Q: A phenylalanine on a target loop meets a leucine, a proline and a methionine from a 91-residue minibinder. The target is a HIT family hydrolase from Similichlamydia.

Target sequence: MKTVFQKIIEGELPAEKILETEQLLVIKDIAPVSSHHFLIIPKKFYVTLDDLPDEELAISVEIFRVAKKLAKIFSLEGHYRLILNVGAQGGQSVFHLHVHFIGGDLLEGQSILQTH

Starting binder: SRLTNEEKVEIVKSEELREFLKEKIGASDEAIDELEDEVKEMKDDLDEKGLPLSVKMILYYMVPPFKPNAKEVRKVAKFLKKLVREKKRRR

A model of the two together, with the target as the first chain:
């Protein structure tokens, strides 16, 4: 069965799309903890980082490239976090590999510890 | 301890959530029924895979039937987390 993120990539569920490359989709987190909370999502499906084959690690270069681009677009250089939660016990809540980009001011009543 | 997937479905089907969605989001009974059906299907798939159902997954599935704005999504997220905490305390 398709993940939530697979359905979003394929247009079966709506999301606020920030930018898209050949390999990645960037959407706004549906429950943001900061003024700029994005998800960087590989279009190719992997459950976790542990499921990403060593020979396909090059996607990580593209993820970092996109993160730097997001920082420039939103004037957040030096003012963001990248968080990758691995597995349910590591705080992953959608089982499709994704990286949180979290920049800007925390929203009222939120904390970085609520990132899932 | 973490709620089971069935306990989370009980929250989604609860009268408390239904009344909140109707009052605060203006959701119809039909839209809420649609959300419940999608969450039950997702629960069955996640149980088969041994994976937990998350509040985040539920929020993504409420968007099509309710078309909430960002403020409304935050209100629902907060309320769902409240119901999760309350159900944990009652055990």
């Amino acid at each position: 069965m398709k993940t939530v993120f697979q359905k979003i990539i394929e247009g079966e569920l709506p999301a606020e799309k920030i930018l898209e490359t050949e390999q990645l989709l960037v959407i706004k987190d549906i429950a943001p903890v900061s003024s700029h909370h994005f998800l960087i999502i590989p279009k190719k499906f992997y459950v976790t980082l542990d499921d990403l084959p060593d020979e396909e690690l090059a996607i990580s270069v593209e993820i970092f490239r996109v993160a730097k681009k997001l920082a420039k677009i939103f004037s957040l250089e030096g003012h963001y976090r990248l968080i990758l939660n691995v597995g349910a016990q590591g705080g992953q809540s959608v089982f499709h590999l994704h990286v949180h980009f979290i920049g800007g001011d925390l929203l009222e009543g939120q904390s970085i510890l609520q990132t899932h | 301890s973490r709620l089971t997937n069935e306990e989370k479905v009980e929250i989604v089907k609860s009268e408390e959530l239904r009344e909140f969605l109707k009052e605060k989001i203006g959701a119809s009974d039909e839209a809420i029924d649609e959300l419940e059906d999608e969450v039950k299907e997702m629960k069955d798939d996640l149980d088969e895979k041994g994976l937990p159902l998350s509040v985040k997954m539920i929020l993504y599935y409420m968007v099509p039937p309710f078309k909430p704005n960002a403020k409304e999504v935050r209100k629902v997220a907060k309320f769902l987390k409240k119901l999760v905490r309350e159900k944990k305390r009652r055990r």

How do the two fit together?

A: These structures and binding outcomes are all computed, with none measured in an experiment. That phenylalanine is target F95. Binder helix 4 lies against target V4, F5, I8, L13, P14, I30 and V94, while helix 3 reaches target M1. Each round compares a binder mutation with the baseline, the best design so far.

Q: Does the M42H variant lose affinity for the target?

A: Yes, a large loss is predicted. M42, in helix 3, has no consistent target contact, and with histidine the complex cannot be modelled reliably. A polar ring may disturb the binder's own packing. The baseline stays.

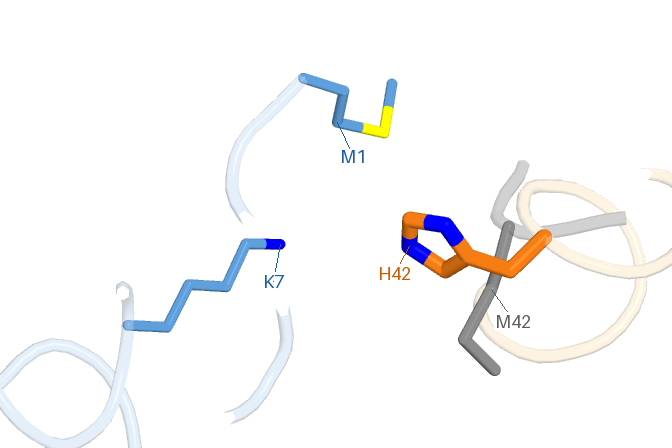
M42H overlaid on the baseline pose near target M1 and K7, with the old side chain gray, the new one orange and target residues blue. Throughout, dashed lines are the polar contacts of just the one model drawn; the text counts only contacts that most of the models share.

Q: Weaker or stronger: the binder with E41L?

A: Stronger, by prediction, so E41L joins the baseline. In helix 3, glutamate rests against target M1, whereas leucine only grazes it. The contacts don't explain the gain, though shedding a charge beside a greasy methionine could help, as could leucine's liking for helices.

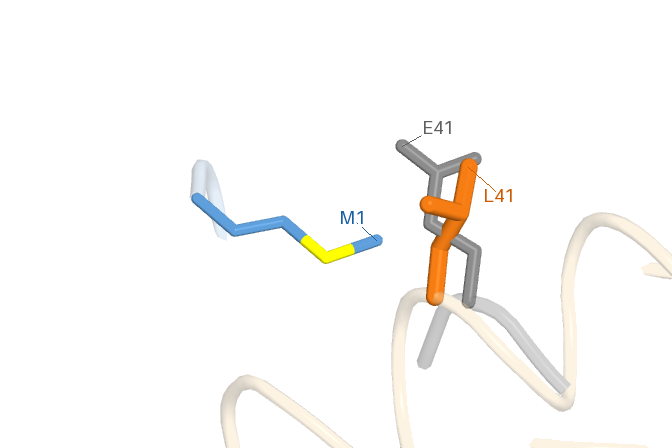
E41L beside target M1.

Q: What's the binding verdict on L51H?

A: Favorable: stronger predicted binding, and the baseline now carries E41L+L51H. Both leucine and histidine at this loop position lie against target F95. With the partner unchanged, one possible reason is that a flat ring suits the aromatic phenylalanine better than a branched chain does.

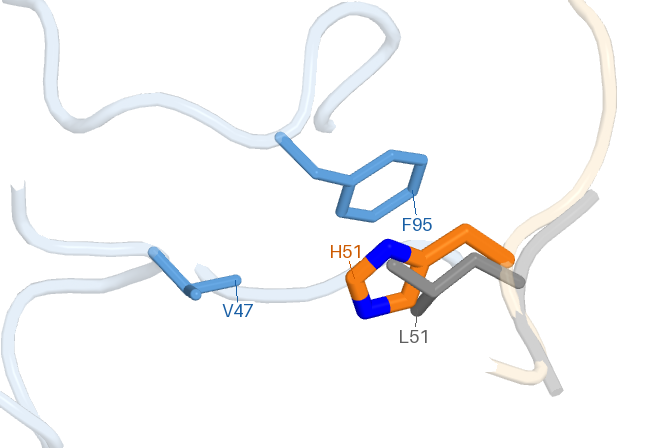
L51H with target V47 and F95.

Q: Does R74M weaken the interaction between binder and target?

A: No, the modelled interaction is essentially unaffected. R74, in helix 5, just brushes target L107, while methionine settles against target A31. That small nonpolar contact brings no clear benefit, so arginine stays.

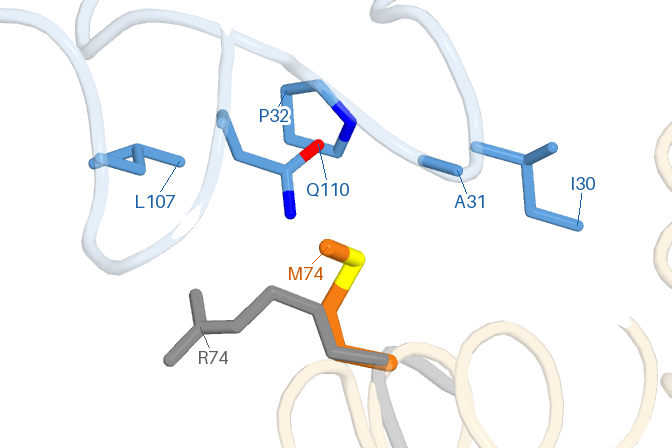
R74M near target A31, P32 and L107.

Q: Is it correct to say that S1G outperforms the baseline?

A: Incorrect; predicted binding is on par. Neither serine nor glycine at the binder's N-terminus keeps any hold on the target, so losing the hydroxyl probably matters little. The mutation is not kept.

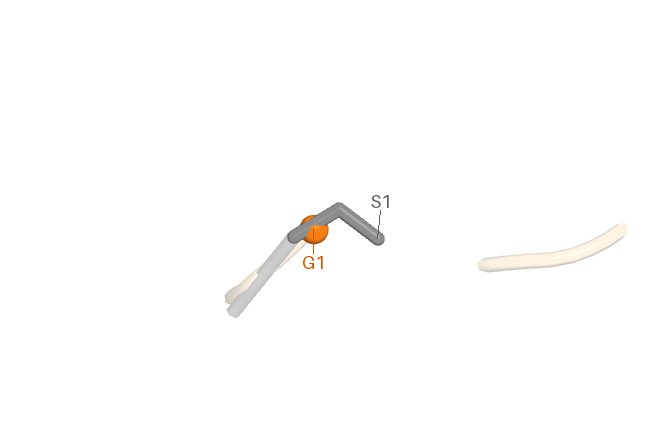
S1G, with no target residue close enough to draw.

Q: R74Q: good idea or bad idea for binding?

A: Neither, really. Computed binding holds steady. Glutamine trades arginine's light touch on target L107 for a hydrogen bond to the backbone of target P32, and binder K56 picks up contact with target S93. A new hydrogen bond may only repay the cost of displacing water. The baseline is unchanged.

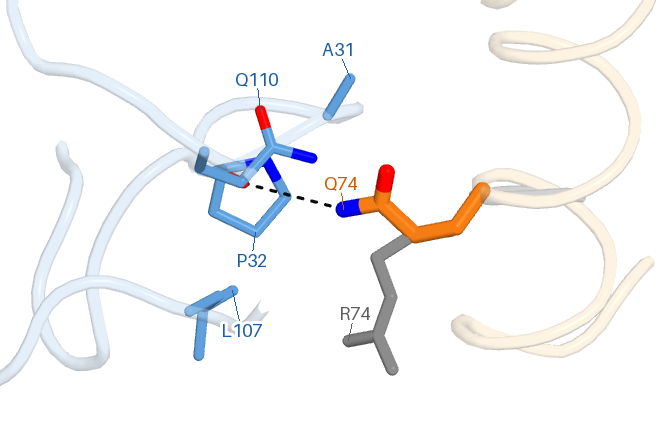
R74Q near target A31, P32 and L107.

Q: Does the E38L variant lose affinity?

A: Yes, it is predicted to, and it is dropped. E38, in helix 3, skims target K7, while leucine has no lasting target contact. Binder Y61 gains packing against that lysine, but this doesn't compensate. The glutamate may offer a useful attraction to the positive charge even without a close salt bridge.

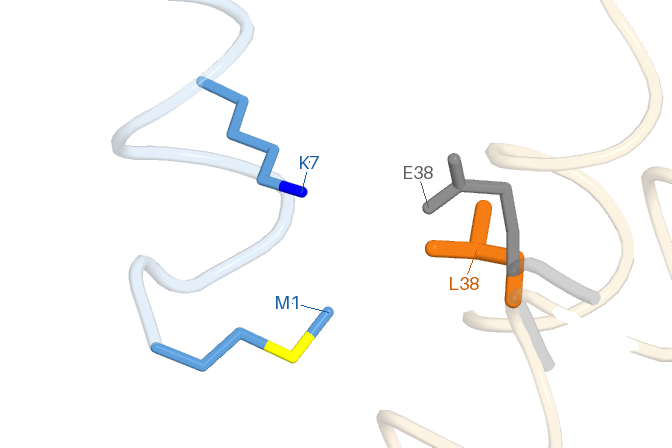
E38L with target M1 and K7.

Q: Weaker or stronger with R74Y?

A: Neither, in the prediction, so R74 remains. Tyrosine grazes target E108 and Q110 instead of L107. With methionine, glutamine and tyrosine all matching arginine, this looks like a tolerant position at the rim of the interface.

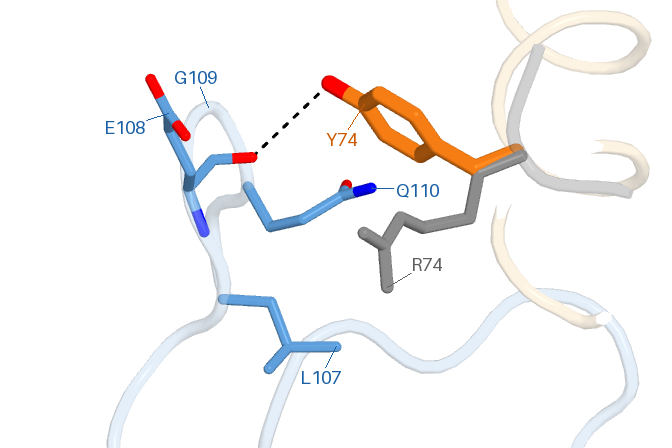
R74Y beside target L107, E108 and Q110.

Q: What's the verdict on P64M?

A: Unfavorable: much weaker predicted binding. P64, in the loop after helix 4, sits against target L13 and P14; methionine keeps P14 but swaps L13 for I30. Binder L59 loses target I30, Y61 loses target L13, and K49 loses a hydrogen bond to the backbone of target M1.

Q: Does anything make up for that?

A: Binder M42 gains packing on target M1, and Y61 on target K7, but not enough. Such scattered changes suggest that the rigid proline helps hold the interface in register. It stays.

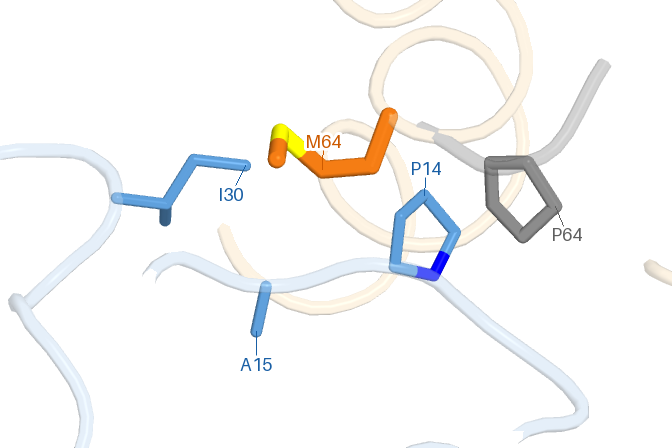
P64M near target P14, A15 and I30, with the old binder overlaid on the new pose.

Q: Does M42Y weaken the interaction?

A: Yes, the modelled interaction weakens, and the mutation is set aside. In this baseline, M42 lightly touches target M1. Tyrosine presses against target M1 and V4, but binder Y61 loses target L13. The ring may win its own contacts at the cost of a better arrangement nearby.

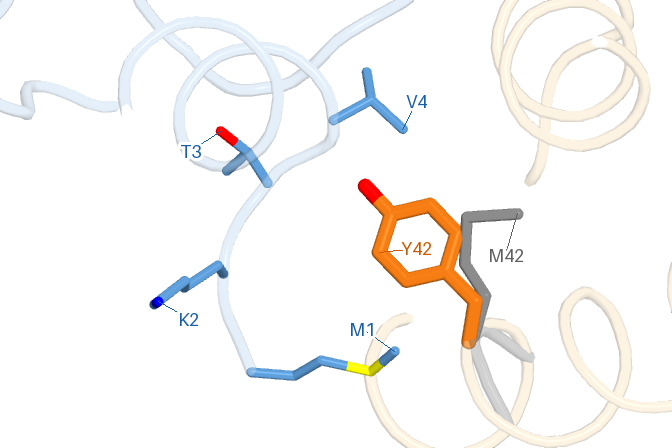
M42Y beside target M1 through V4.

Q: Is it correct that K56T binds better than the baseline?

A: Incorrect; it is predicted to underperform. K56, in helix 4, forms a salt bridge with target D29 and lies along target I30. Short, uncharged threonine does neither and merely brushes target S93, V94 and H116. Both reach and charge probably matter, and lysine is retained.

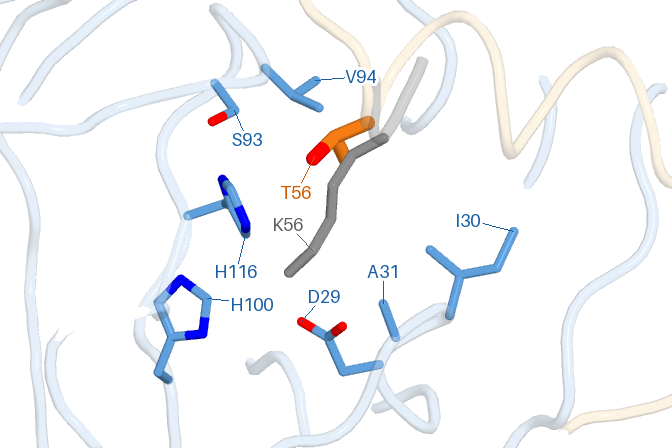
K56T with target D29, I30, S93, V94 and H116.

Q: Y61R: good idea or bad idea?

A: Bad idea; predicted binding drops sharply. Y61, in helix 4, nestles against target V4 and L13 and hydrogen-bonds to target K7. The arginine variant has no trustworthy placement, so its contacts are unknown. A positive charge plausibly suits neither the nonpolar patch nor the lysine. Tyrosine stays.

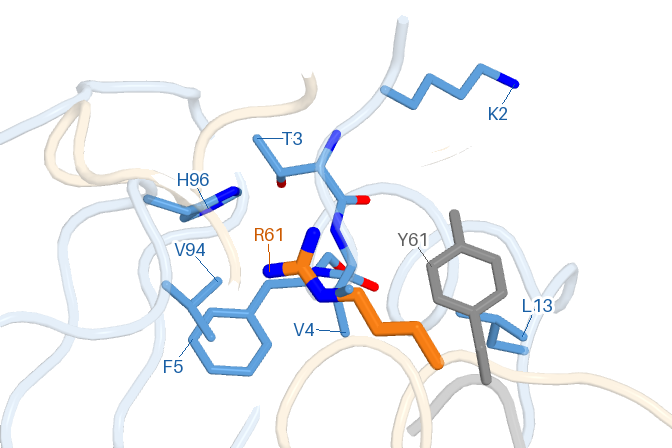
Y61R overlaid on the baseline pose near target V4, F5 and L13.

Q: Does M42H lose affinity on the E41L+L51H baseline?

A: Yes, the computed loss is large, and methionine stays. Histidine grazes target M1 and K7, where methionine grazes only M1, and binder Y61 loses target L13, as it does with M42Y. Both rings fare worse, suggesting that this spot needs a flexible chain.

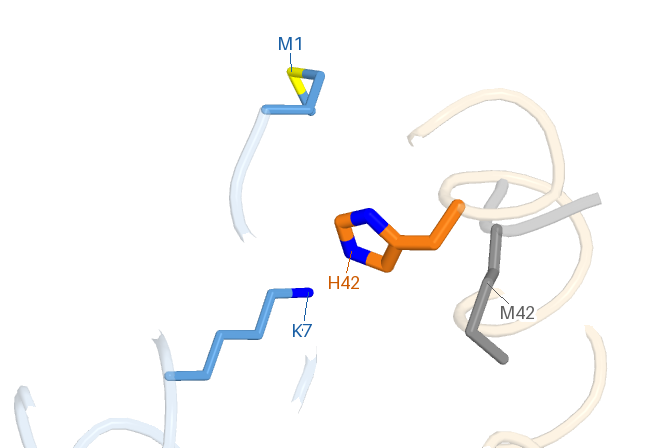
M42H beside target M1 and K7.

Q: Weaker or stronger with S54E?

A: Much weaker, by prediction, so it is discarded. S54, in the loop before helix 4, touches target S93 and hydrogen-bonds to its backbone. Glutamate keeps the touch but loses the bond, probably because it is too long and lacks serine's hydroxyl.

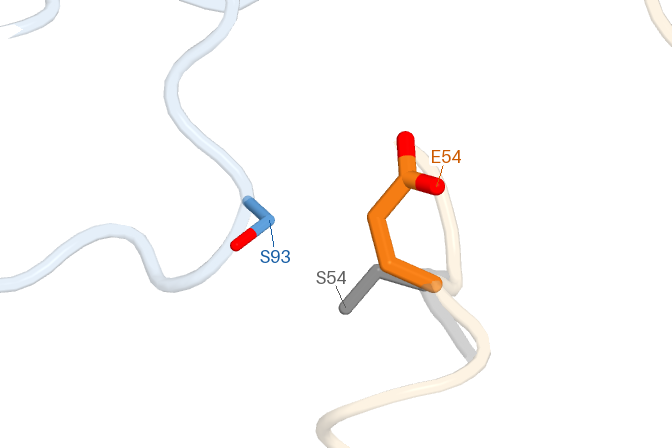
S54E beside target S93.

Q: What's the binding verdict on D45N?

A: Unfavorable: far weaker modelled binding. In the baseline, D45 of helix 3 rests on target M1 and hydrogen-bonds to its backbone. Asparagine still rests there, but the bond is gone. Since the shapes are so similar, the negative charge may be what counts, perhaps by attracting the target's N-terminal amino group. Aspartate stays.

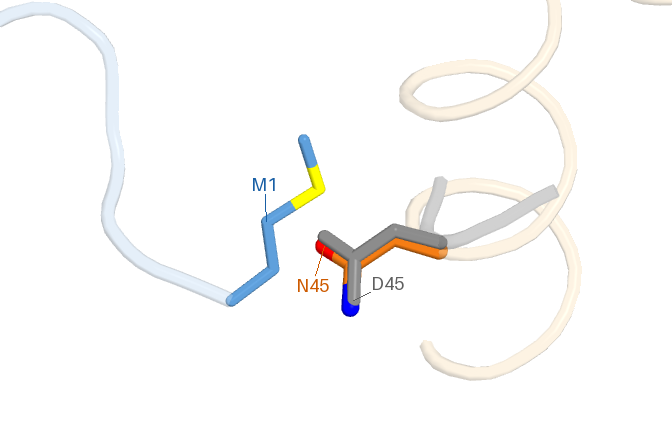
D45N beside target M1.

Q: Does S54A weaken the interaction?

A: Yes, greatly in the prediction, and no dependable pose emerges. Alanine lacks the hydroxyl with which serine can bond to the backbone of target S93. Taken with S54E, this suggests that the hydrogen bond matters and small size alone is not enough. S54 is kept.

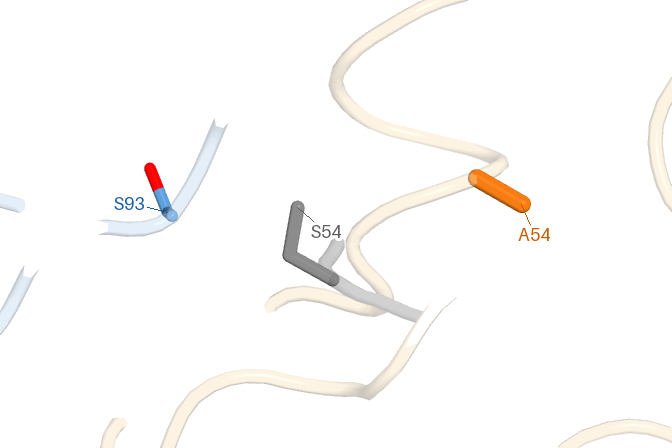
S54A overlaid on the baseline pose beside target S93.

Q: Is it correct that V73Y outperforms the baseline?

A: Incorrect; its predicted binding is far poorer. Valine and tyrosine at this helix 5 position both meet target I30, but with tyrosine, binder P64 loses target L13. The large ring may crowd a space that fits valine, which remains.

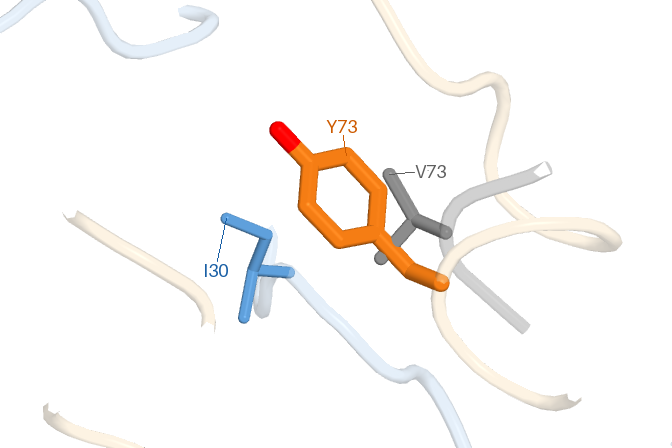
V73Y beside target I30.

Q: K56L: good idea or bad idea for binding?

A: Bad idea; computed binding falls steeply, and the variant's placement is too uncertain to read contacts from. Leucine might in principle replace lysine's packing on target I30, but it cannot form the salt bridge to target D29. As with threonine, the missing charge is a likely cause.

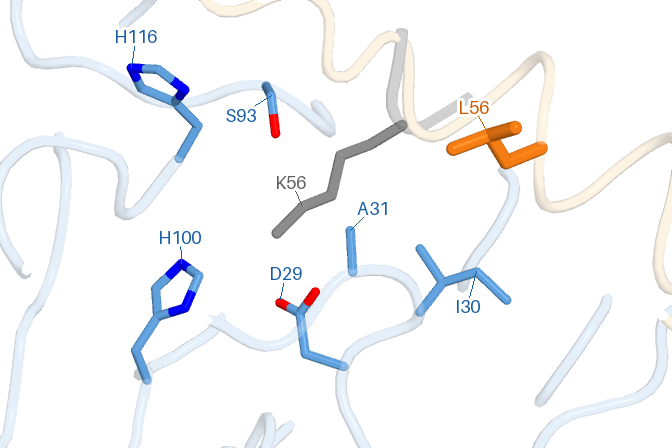
K56L overlaid on the baseline pose near target D29, I30 and S93.

Q: Which design comes out best overall?

A: E41L+L51H, which has a confidently modelled interface and is predicted to bind far better than the starting binder.

Final sequence: SRLTNEEKVEIVKSEELREFLKEKIGASDEAIDELEDEVKLMKDDLDEKGHPLSVKMILYYMVPPFKPNAKEVRKVAKFLKKLVREKKRRR

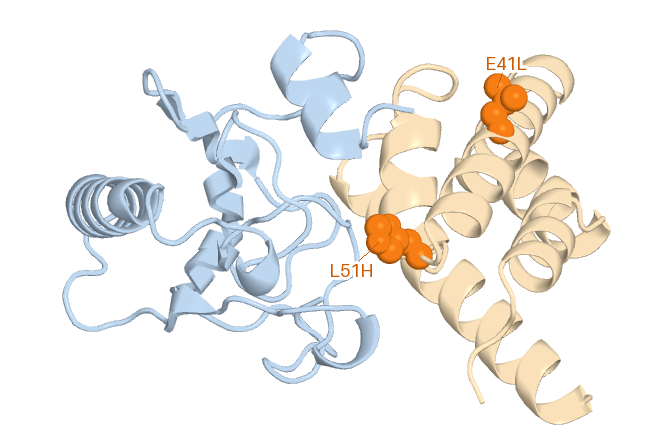
The final complex, with the target pale blue, the binder pale orange and the E41L and L51H side chains as orange spheres.

Q: What does this target want from a binder?

A: The predictions favor a snug nonpolar core. Binder Y60 covers target V4, F5, I8 and I30, with L59 and a compact V73 also on I30. Binder Y61, V63 and a rigid P64 cover the patch around target L13 and P14, while H51, P52 and M57 gather around target F95. Of these, L59, Y60, V63, P52 and M57 are never varied, so their roles rest on modelled contacts alone.

They also favor precise polar anchors on the binder: a long, positive K56 for target D29, the S54 hydroxyl for the backbone of target S93, a negative D45 for target M1, and Y61 with E38 near target K7. Leucine is preferred to glutamate at binder position 41, and histidine to leucine at 51, while positions 1 and 74 tolerate the changes tried.

The predictions argue against rings at binder position 42, extra bulk at 73, a flexible methionine at 64, a positive charge at 61, and giving up any of the polar anchors.